Designing a minibinder against a Micromonospora acyl-CoA thioesterase

The target was an acyl-CoA thioesterase from Micromonospora.

Target sequence: MTAVRELRWRVEHVDTDAGGVVHFTRYASLLESALLENLDQLGVGVRGLGAEGLELAVRDLRMRYAASARFLDRVRVAVRVERVAGATCEVSGAVHRESDDDTPGELLASGTLVLCVVERATGRAAPLPSSLRRAMWGWKRETGTEGDCDD

Starting binder sequence: SRLLVQLQRLIVRVQREYKVPVEVRMTSDGRVQVWVGDLPPIDFDELTPDPFAVLDELSDEQLELVLR

All structures and effects on binding described here came from a structure prediction model, not from laboratory measurements.

Variant 1. Q8V, made in the starting design, was predicted to be strongly deleterious. From the binder's first helix, Q8 had hydrogen-bonded to target D17 and to the backbone of target V22 and F24, while resting against H23 and F24. With valine, the binder could no longer be placed reliably on the target, probably because this short, nonpolar side chain could not supply those hydrogen bonds. The starting sequence remained the working design.

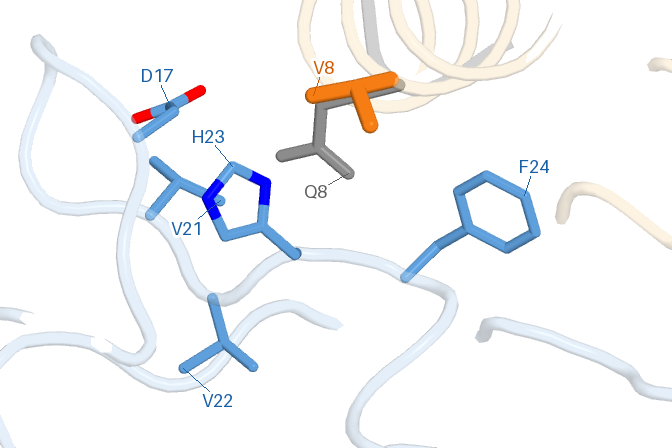
Binder change Q8V, with the old side chain in gray, the new one in orange, and target D17, V21, V22, H23 and F24 in blue. Throughout, dashed lines are the polar contacts of just the one model drawn; the description keeps to bonds found in a majority of the models.

Variant 2. With L7V+W35D, predicted binding was reduced. The smaller V7 still met target F24, but D35, on the binder's second strand, lost the contact that tryptophan had made with target R62. Elsewhere, binder P21 gained contact with target A66, while the salt bridge from binder R25 to target D60 and the packing of binder S28 against target R59 disappeared. The effects of the two changes could not be separated, and neither was kept.

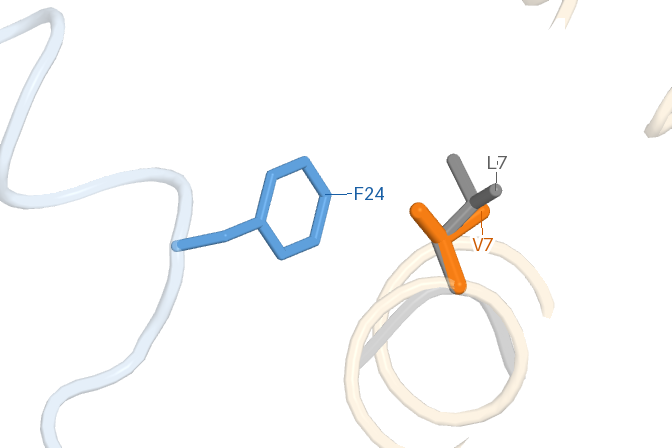
Binder change L7V beside target F24.

Variant 3. Q8L was expected to give a much weaker binder and was discarded. The well-defined contacts of Q8 with target D17 and V22 to F24 again gave way to an uncertain binding mode. Leucine is closer to glutamine in size than valine is, which suggested that the site needed the polar amide and that hydrophobic bulk was no substitute.

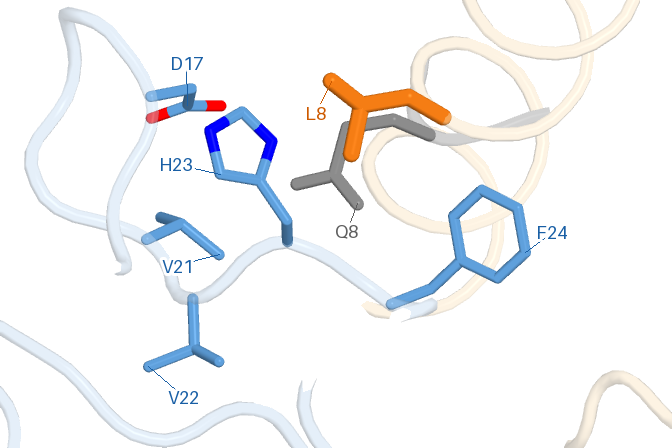
Binder change Q8L with target D17 and V21 to F24.

Variant 4. Predicted affinity decreased with R25A. On the binder's first strand, R25 had lain against target D60 and formed a salt bridge with it, whereas alanine touched only target R62. Loss of the charge pair was the likely cost, and arginine was retained.

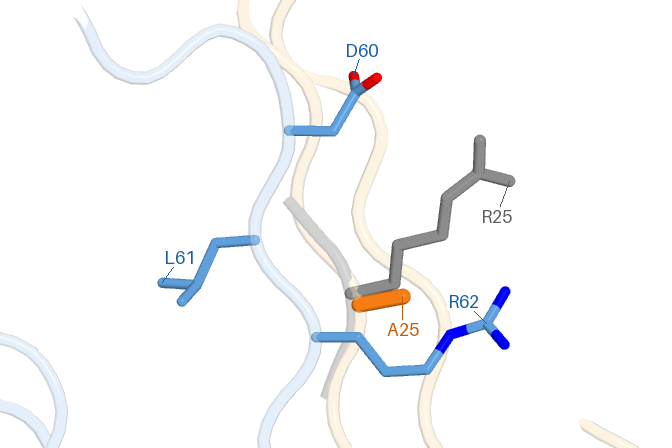
Binder change R25A with target D60, L61 and R62.

Variant 5. L7Y was expected to hurt binding and was not adopted. Tyrosine contacted target F24 as leucine had, and binder Q15 gained contact with target A66, so the contacts did not explain the decline. The larger, more polar ring may have fitted less well beside the target's phenylalanine.

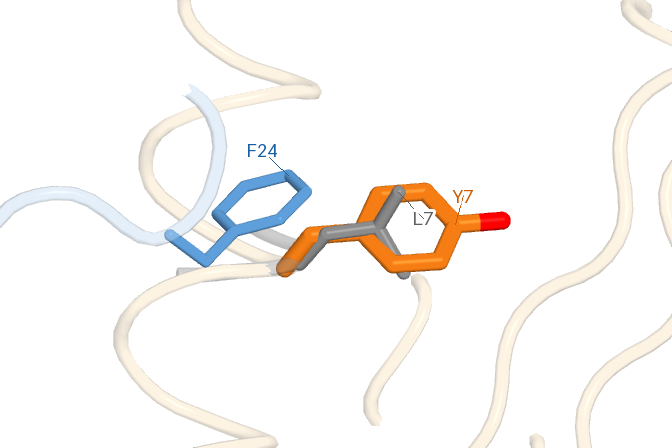
Binder change L7Y beside target F24.

Variant 6. With V20K+P21A, predicted binding was improved. Both positions lay in the loop leading into the binder's first strand. V20 had made no lasting contact, and K20 only grazed target A66. A21 kept proline's contact with target R64 and also reached A66. Binder Q15 additionally gained contact with A66 and a hydrogen bond to the backbone of target S68. Removing the rigid proline may have let this region settle closer, although this variant alone could not apportion the credit. Both changes entered the working design.

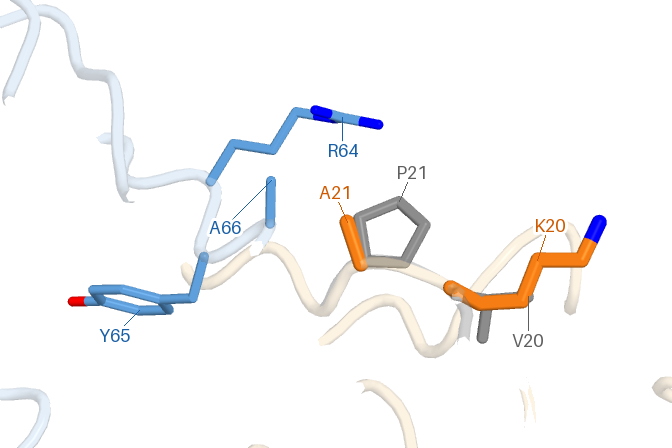
Binder changes V20K+P21A with target R64, Y65 and A66.

Variant 7. Predicted affinity decreased sharply with Q8I+E23Y, and the pair was dropped. Binder Q8 had been hydrogen-bonded to target D17, V22 and F24, and binder E23 had lain against target R64, but the variant yielded no reliable arrangement of the complex. The earlier replacements of Q8 suggested that losing its amide was enough to cause this, though E23Y could have contributed.

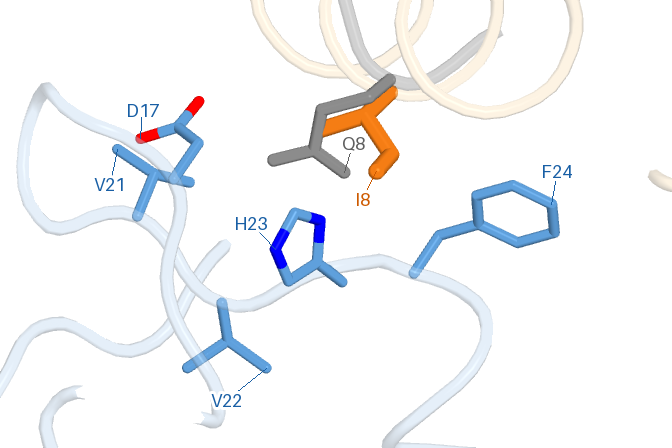
Binder change Q8I with target D17 and V21 to F24.

Variant 8. E23Y+S28E was predicted to be deleterious. On the binder's first strand, E23 had packed against target R64, whereas tyrosine only brushed M63 and R64. In the following loop, E28 preserved serine's packing and main-chain hydrogen bond with target R59. Removing an acidic side chain beside a target arginine was a plausible cause, but neither change was tested alone. The working design stayed as it was.

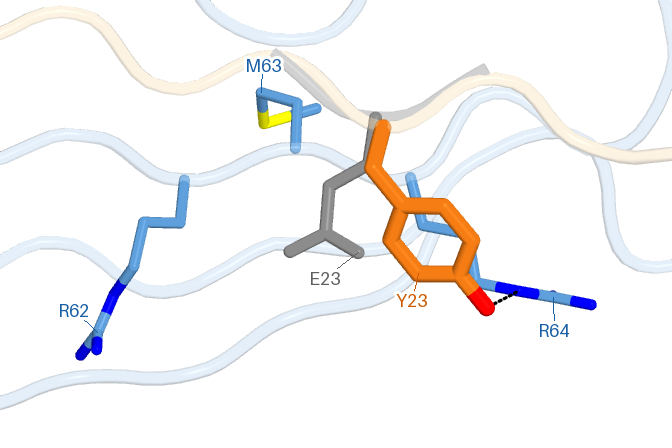
Binder change E23Y with target R62, M63 and R64.

Variant 9. L3I was predicted to be beneficial. Neither leucine nor isoleucine at this position, near the start of the binder's first helix, made persistent contact with the target, so the contacts offered no explanation for the gain. I3 joined K20 and A21 in the working design.

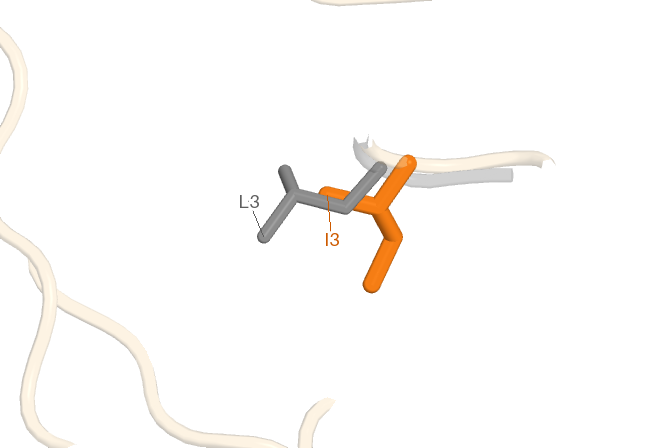
Binder change L3I, with no target residue near enough to be shown.

Variant 10. L7F was expected to give a weaker binder. Phenylalanine maintained the contact with target F24, but binder V24 lost its packing against target Y65. Binder R25 also ceased to lie near the like-charged target R62, with no net benefit. Together with L7Y, this suggested that an aromatic ring suited the space beside F24 less well than leucine, which was retained.

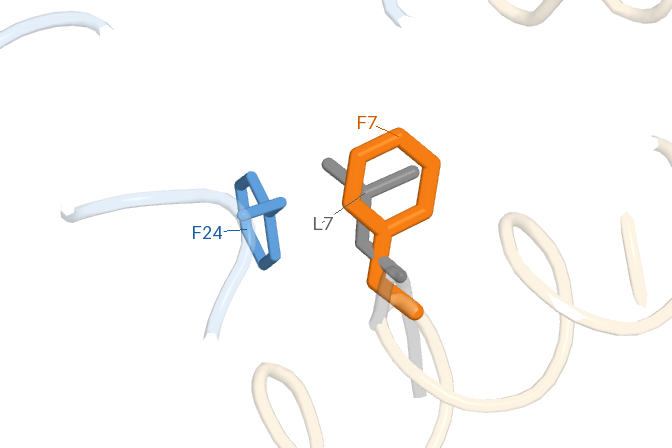
Binder change L7F beside target F24.

Variant 11. With R16E, predicted binding was reduced. In the binder's first helix, R16 had sat close to target R70, a like charge, and glutamate turned this into a salt bridge. Binder M26 also gained contacts with target F24 and L61, while binder T27 lost its contact with target D60. These mostly favorable-looking shifts did not account for the outcome, and showed that a new charge pair need not improve a design. R16 was kept.

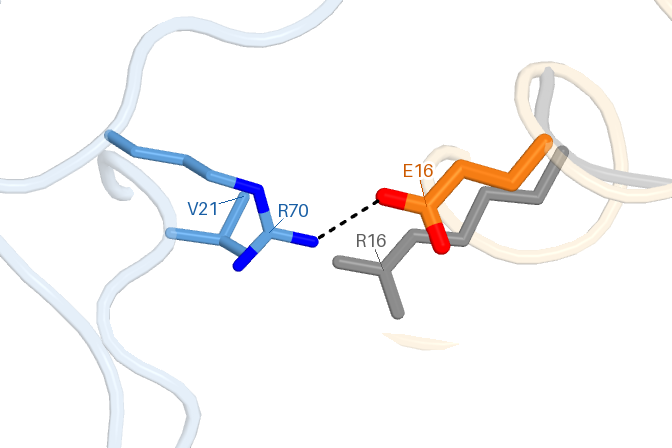
Binder change R16E with target V21 and R70.

Variant 12. V5E+R25H was predicted to be highly deleterious and was set aside. Position 5 of the binder's first helix made no sustained target contact with either side chain. H25 still touched target R62 but lost arginine's packing and salt bridge with target D60, from which binder T27 also parted. Binder L4 gained contact with target T25, and binder R16 no longer lay near target R70. Histidine, being shorter and mostly uncharged, was probably a poor partner for D60, although a cost from V5E could not be excluded.

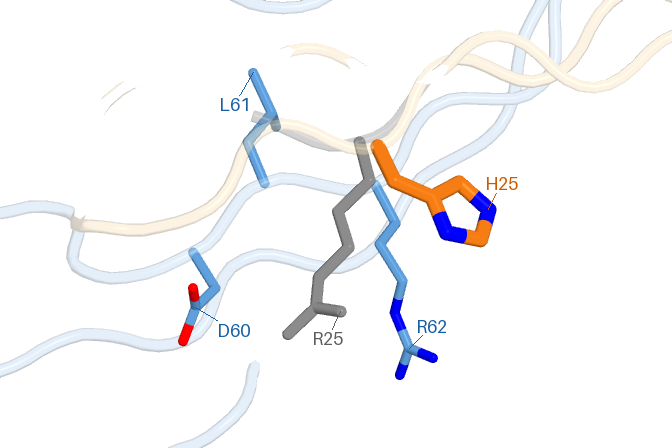
Binder change R25H with target D60, L61 and R62.

Variant 13. Predicted affinity decreased greatly with R2A. Neither side chain engaged the target consistently from this position at the start of the binder's first helix, leaving the large effect unexplained by contacts. An indirect role in the binder's own structure was possible. The working design kept R2.

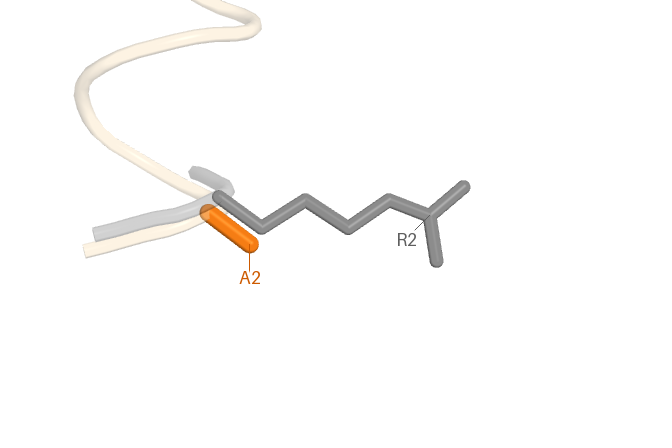
Binder change R2A, with no target residue close enough to be drawn.

Variant 14. I42V was expected to hurt binding and was not carried forward. This position on the binder's third strand had no stable target contact before or after, although binder T27 lost its contact with target D60. Shortening the side chain may have altered packing within the binder and thereby shifted its first strand.

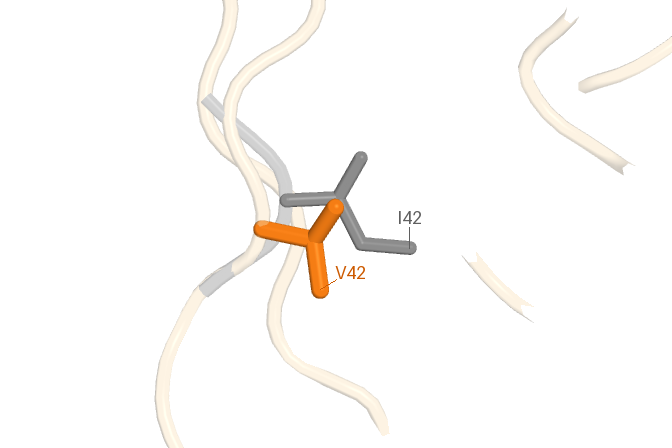
Binder change I42V, with no target residue near enough to appear.

Variant 15. R25H+E57Q was expected to give a far weaker binder. Position 57, in the binder's second helix, formed no regular contact with the target in either form. H25 again kept contact with target R62 while giving up the packing and salt bridge with D60, and a new contact between binder M26 and target L61 did not compensate. The resemblance to variant 12 pointed toward R25H as the cause. Neither change was kept.

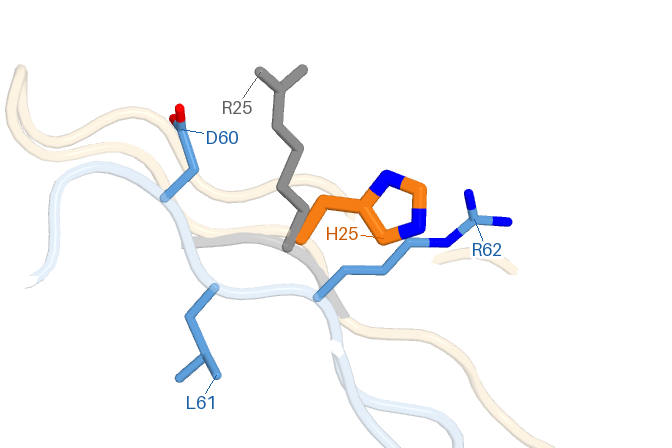
Binder change R25H alongside target D60 to R62.

Variant 16. With L4F+R25H, predicted binding was severely reduced. In the binder's first helix, L4 had touched target F24, and phenylalanine reached both F24 and T25. Binder M26 gained contact with target L61, but H25 touched only target R62, and binder positions 25 and 27 both lost contact with target D60. Loss of the salt bridge was the likeliest common cause across the R25H variants. However, histidine was never tested alone and R25A had cost less, so histidine itself or the accompanying changes may have added to the penalty. The pair was rejected.

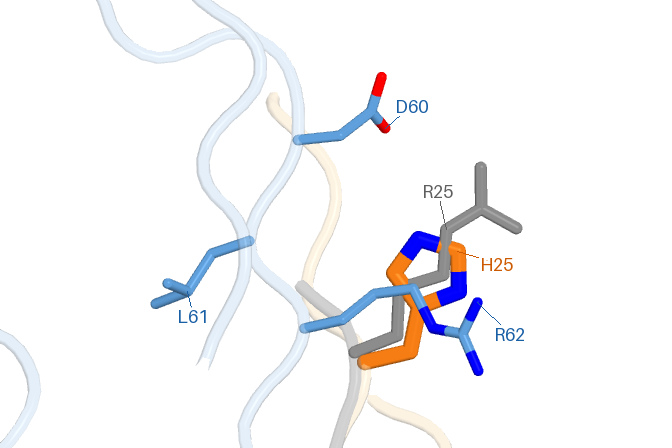
Binder change R25H near target D60, L61 and R62.

Variant 17. T48S+V54A was predicted to be deleterious and was not adopted. Binder positions 48, in a loop, and 54, in the second helix, lacked lasting target contacts before and after. At the interface, binder R16 merely ceased to lie near target R70, which did not explain the decline. The smaller side chains may have supported the binder's fold less well.

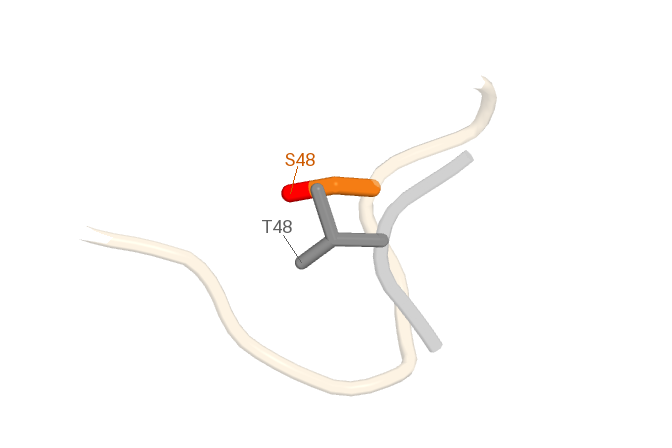
Binder change T48S, with no target residue close enough to be shown.

Variant 18. Predicted affinity decreased steeply with A21P, which restored the starting residue in this binder loop. Proline held the contact with target R64 but lost that with A66, and binder T27 separated from target D60. Because K20 stayed in place, this reversal isolated the value of alanine and suggested that P21A had contributed to the gain in variant 6. Proline's constrained backbone may have hindered the fit of the adjoining strand. A21 was retained.

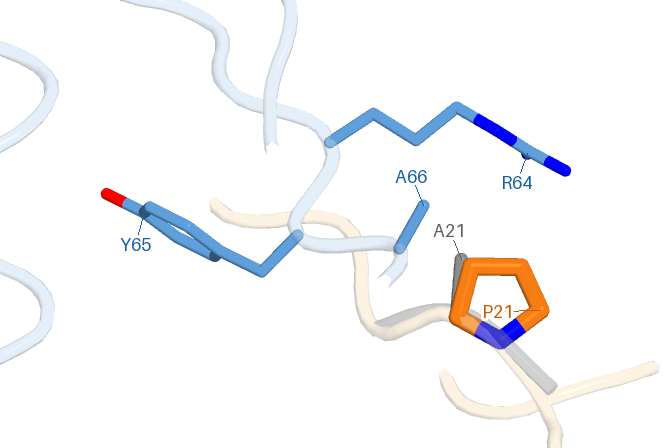
Binder change A21P with target R64, Y65 and A66.

The best design overall was variant 9, which carried L3I+V20K+P21A and was expected to be a much stronger binder than the starting design. Its interface was predicted with confidence.

Final binder sequence: SRILVQLQRLIVRVQREYKKAVEVRMTSDGRVQVWVGDLPPIDFDELTPDPFAVLDELSDEQLELVLR

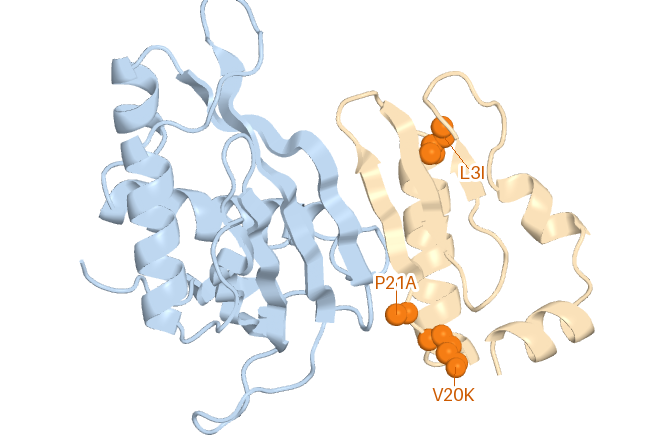
The whole final complex, with the target in pale blue, the binder in pale orange, and the side chains changed by L3I+V20K+P21A as orange spheres.

Taken together, the predictions favored a binder that paired a strand with the target's R59 to Y65 segment and laid a helix against target F24. Binder V22, V24, M26 and S28 formed main-chain hydrogen bonds with target Y65, M63, L61 and R59, respectively. Along this strand, the preferred side chains complemented the target's charges: arginine at binder position 25 facing target D60 and, less certainly, glutamate at 23 facing target R64. Alanine was favored at binder position 21, just before the strand. On the helix, the clearest requirement was glutamine at position 8, hydrogen-bonding to target D17 and the nearby backbone. The aliphatic binder residues L4, L7 and I11 gathered around target F24, and binder Q15 hydrogen-bonded to target Y65 and S68, although positions 11 and 15 were never varied.

The predictions disfavored nonpolar replacements at binder position 8, aromatic rings at 7, proline at 21, and side chains at 25 unable to pair with target D60. They also disfavored glutamate at 16, despite its salt bridge. Away from the interface they preferred binder R2, I3 and I42 to the alternatives tried, so a position without target contacts was not necessarily free to change.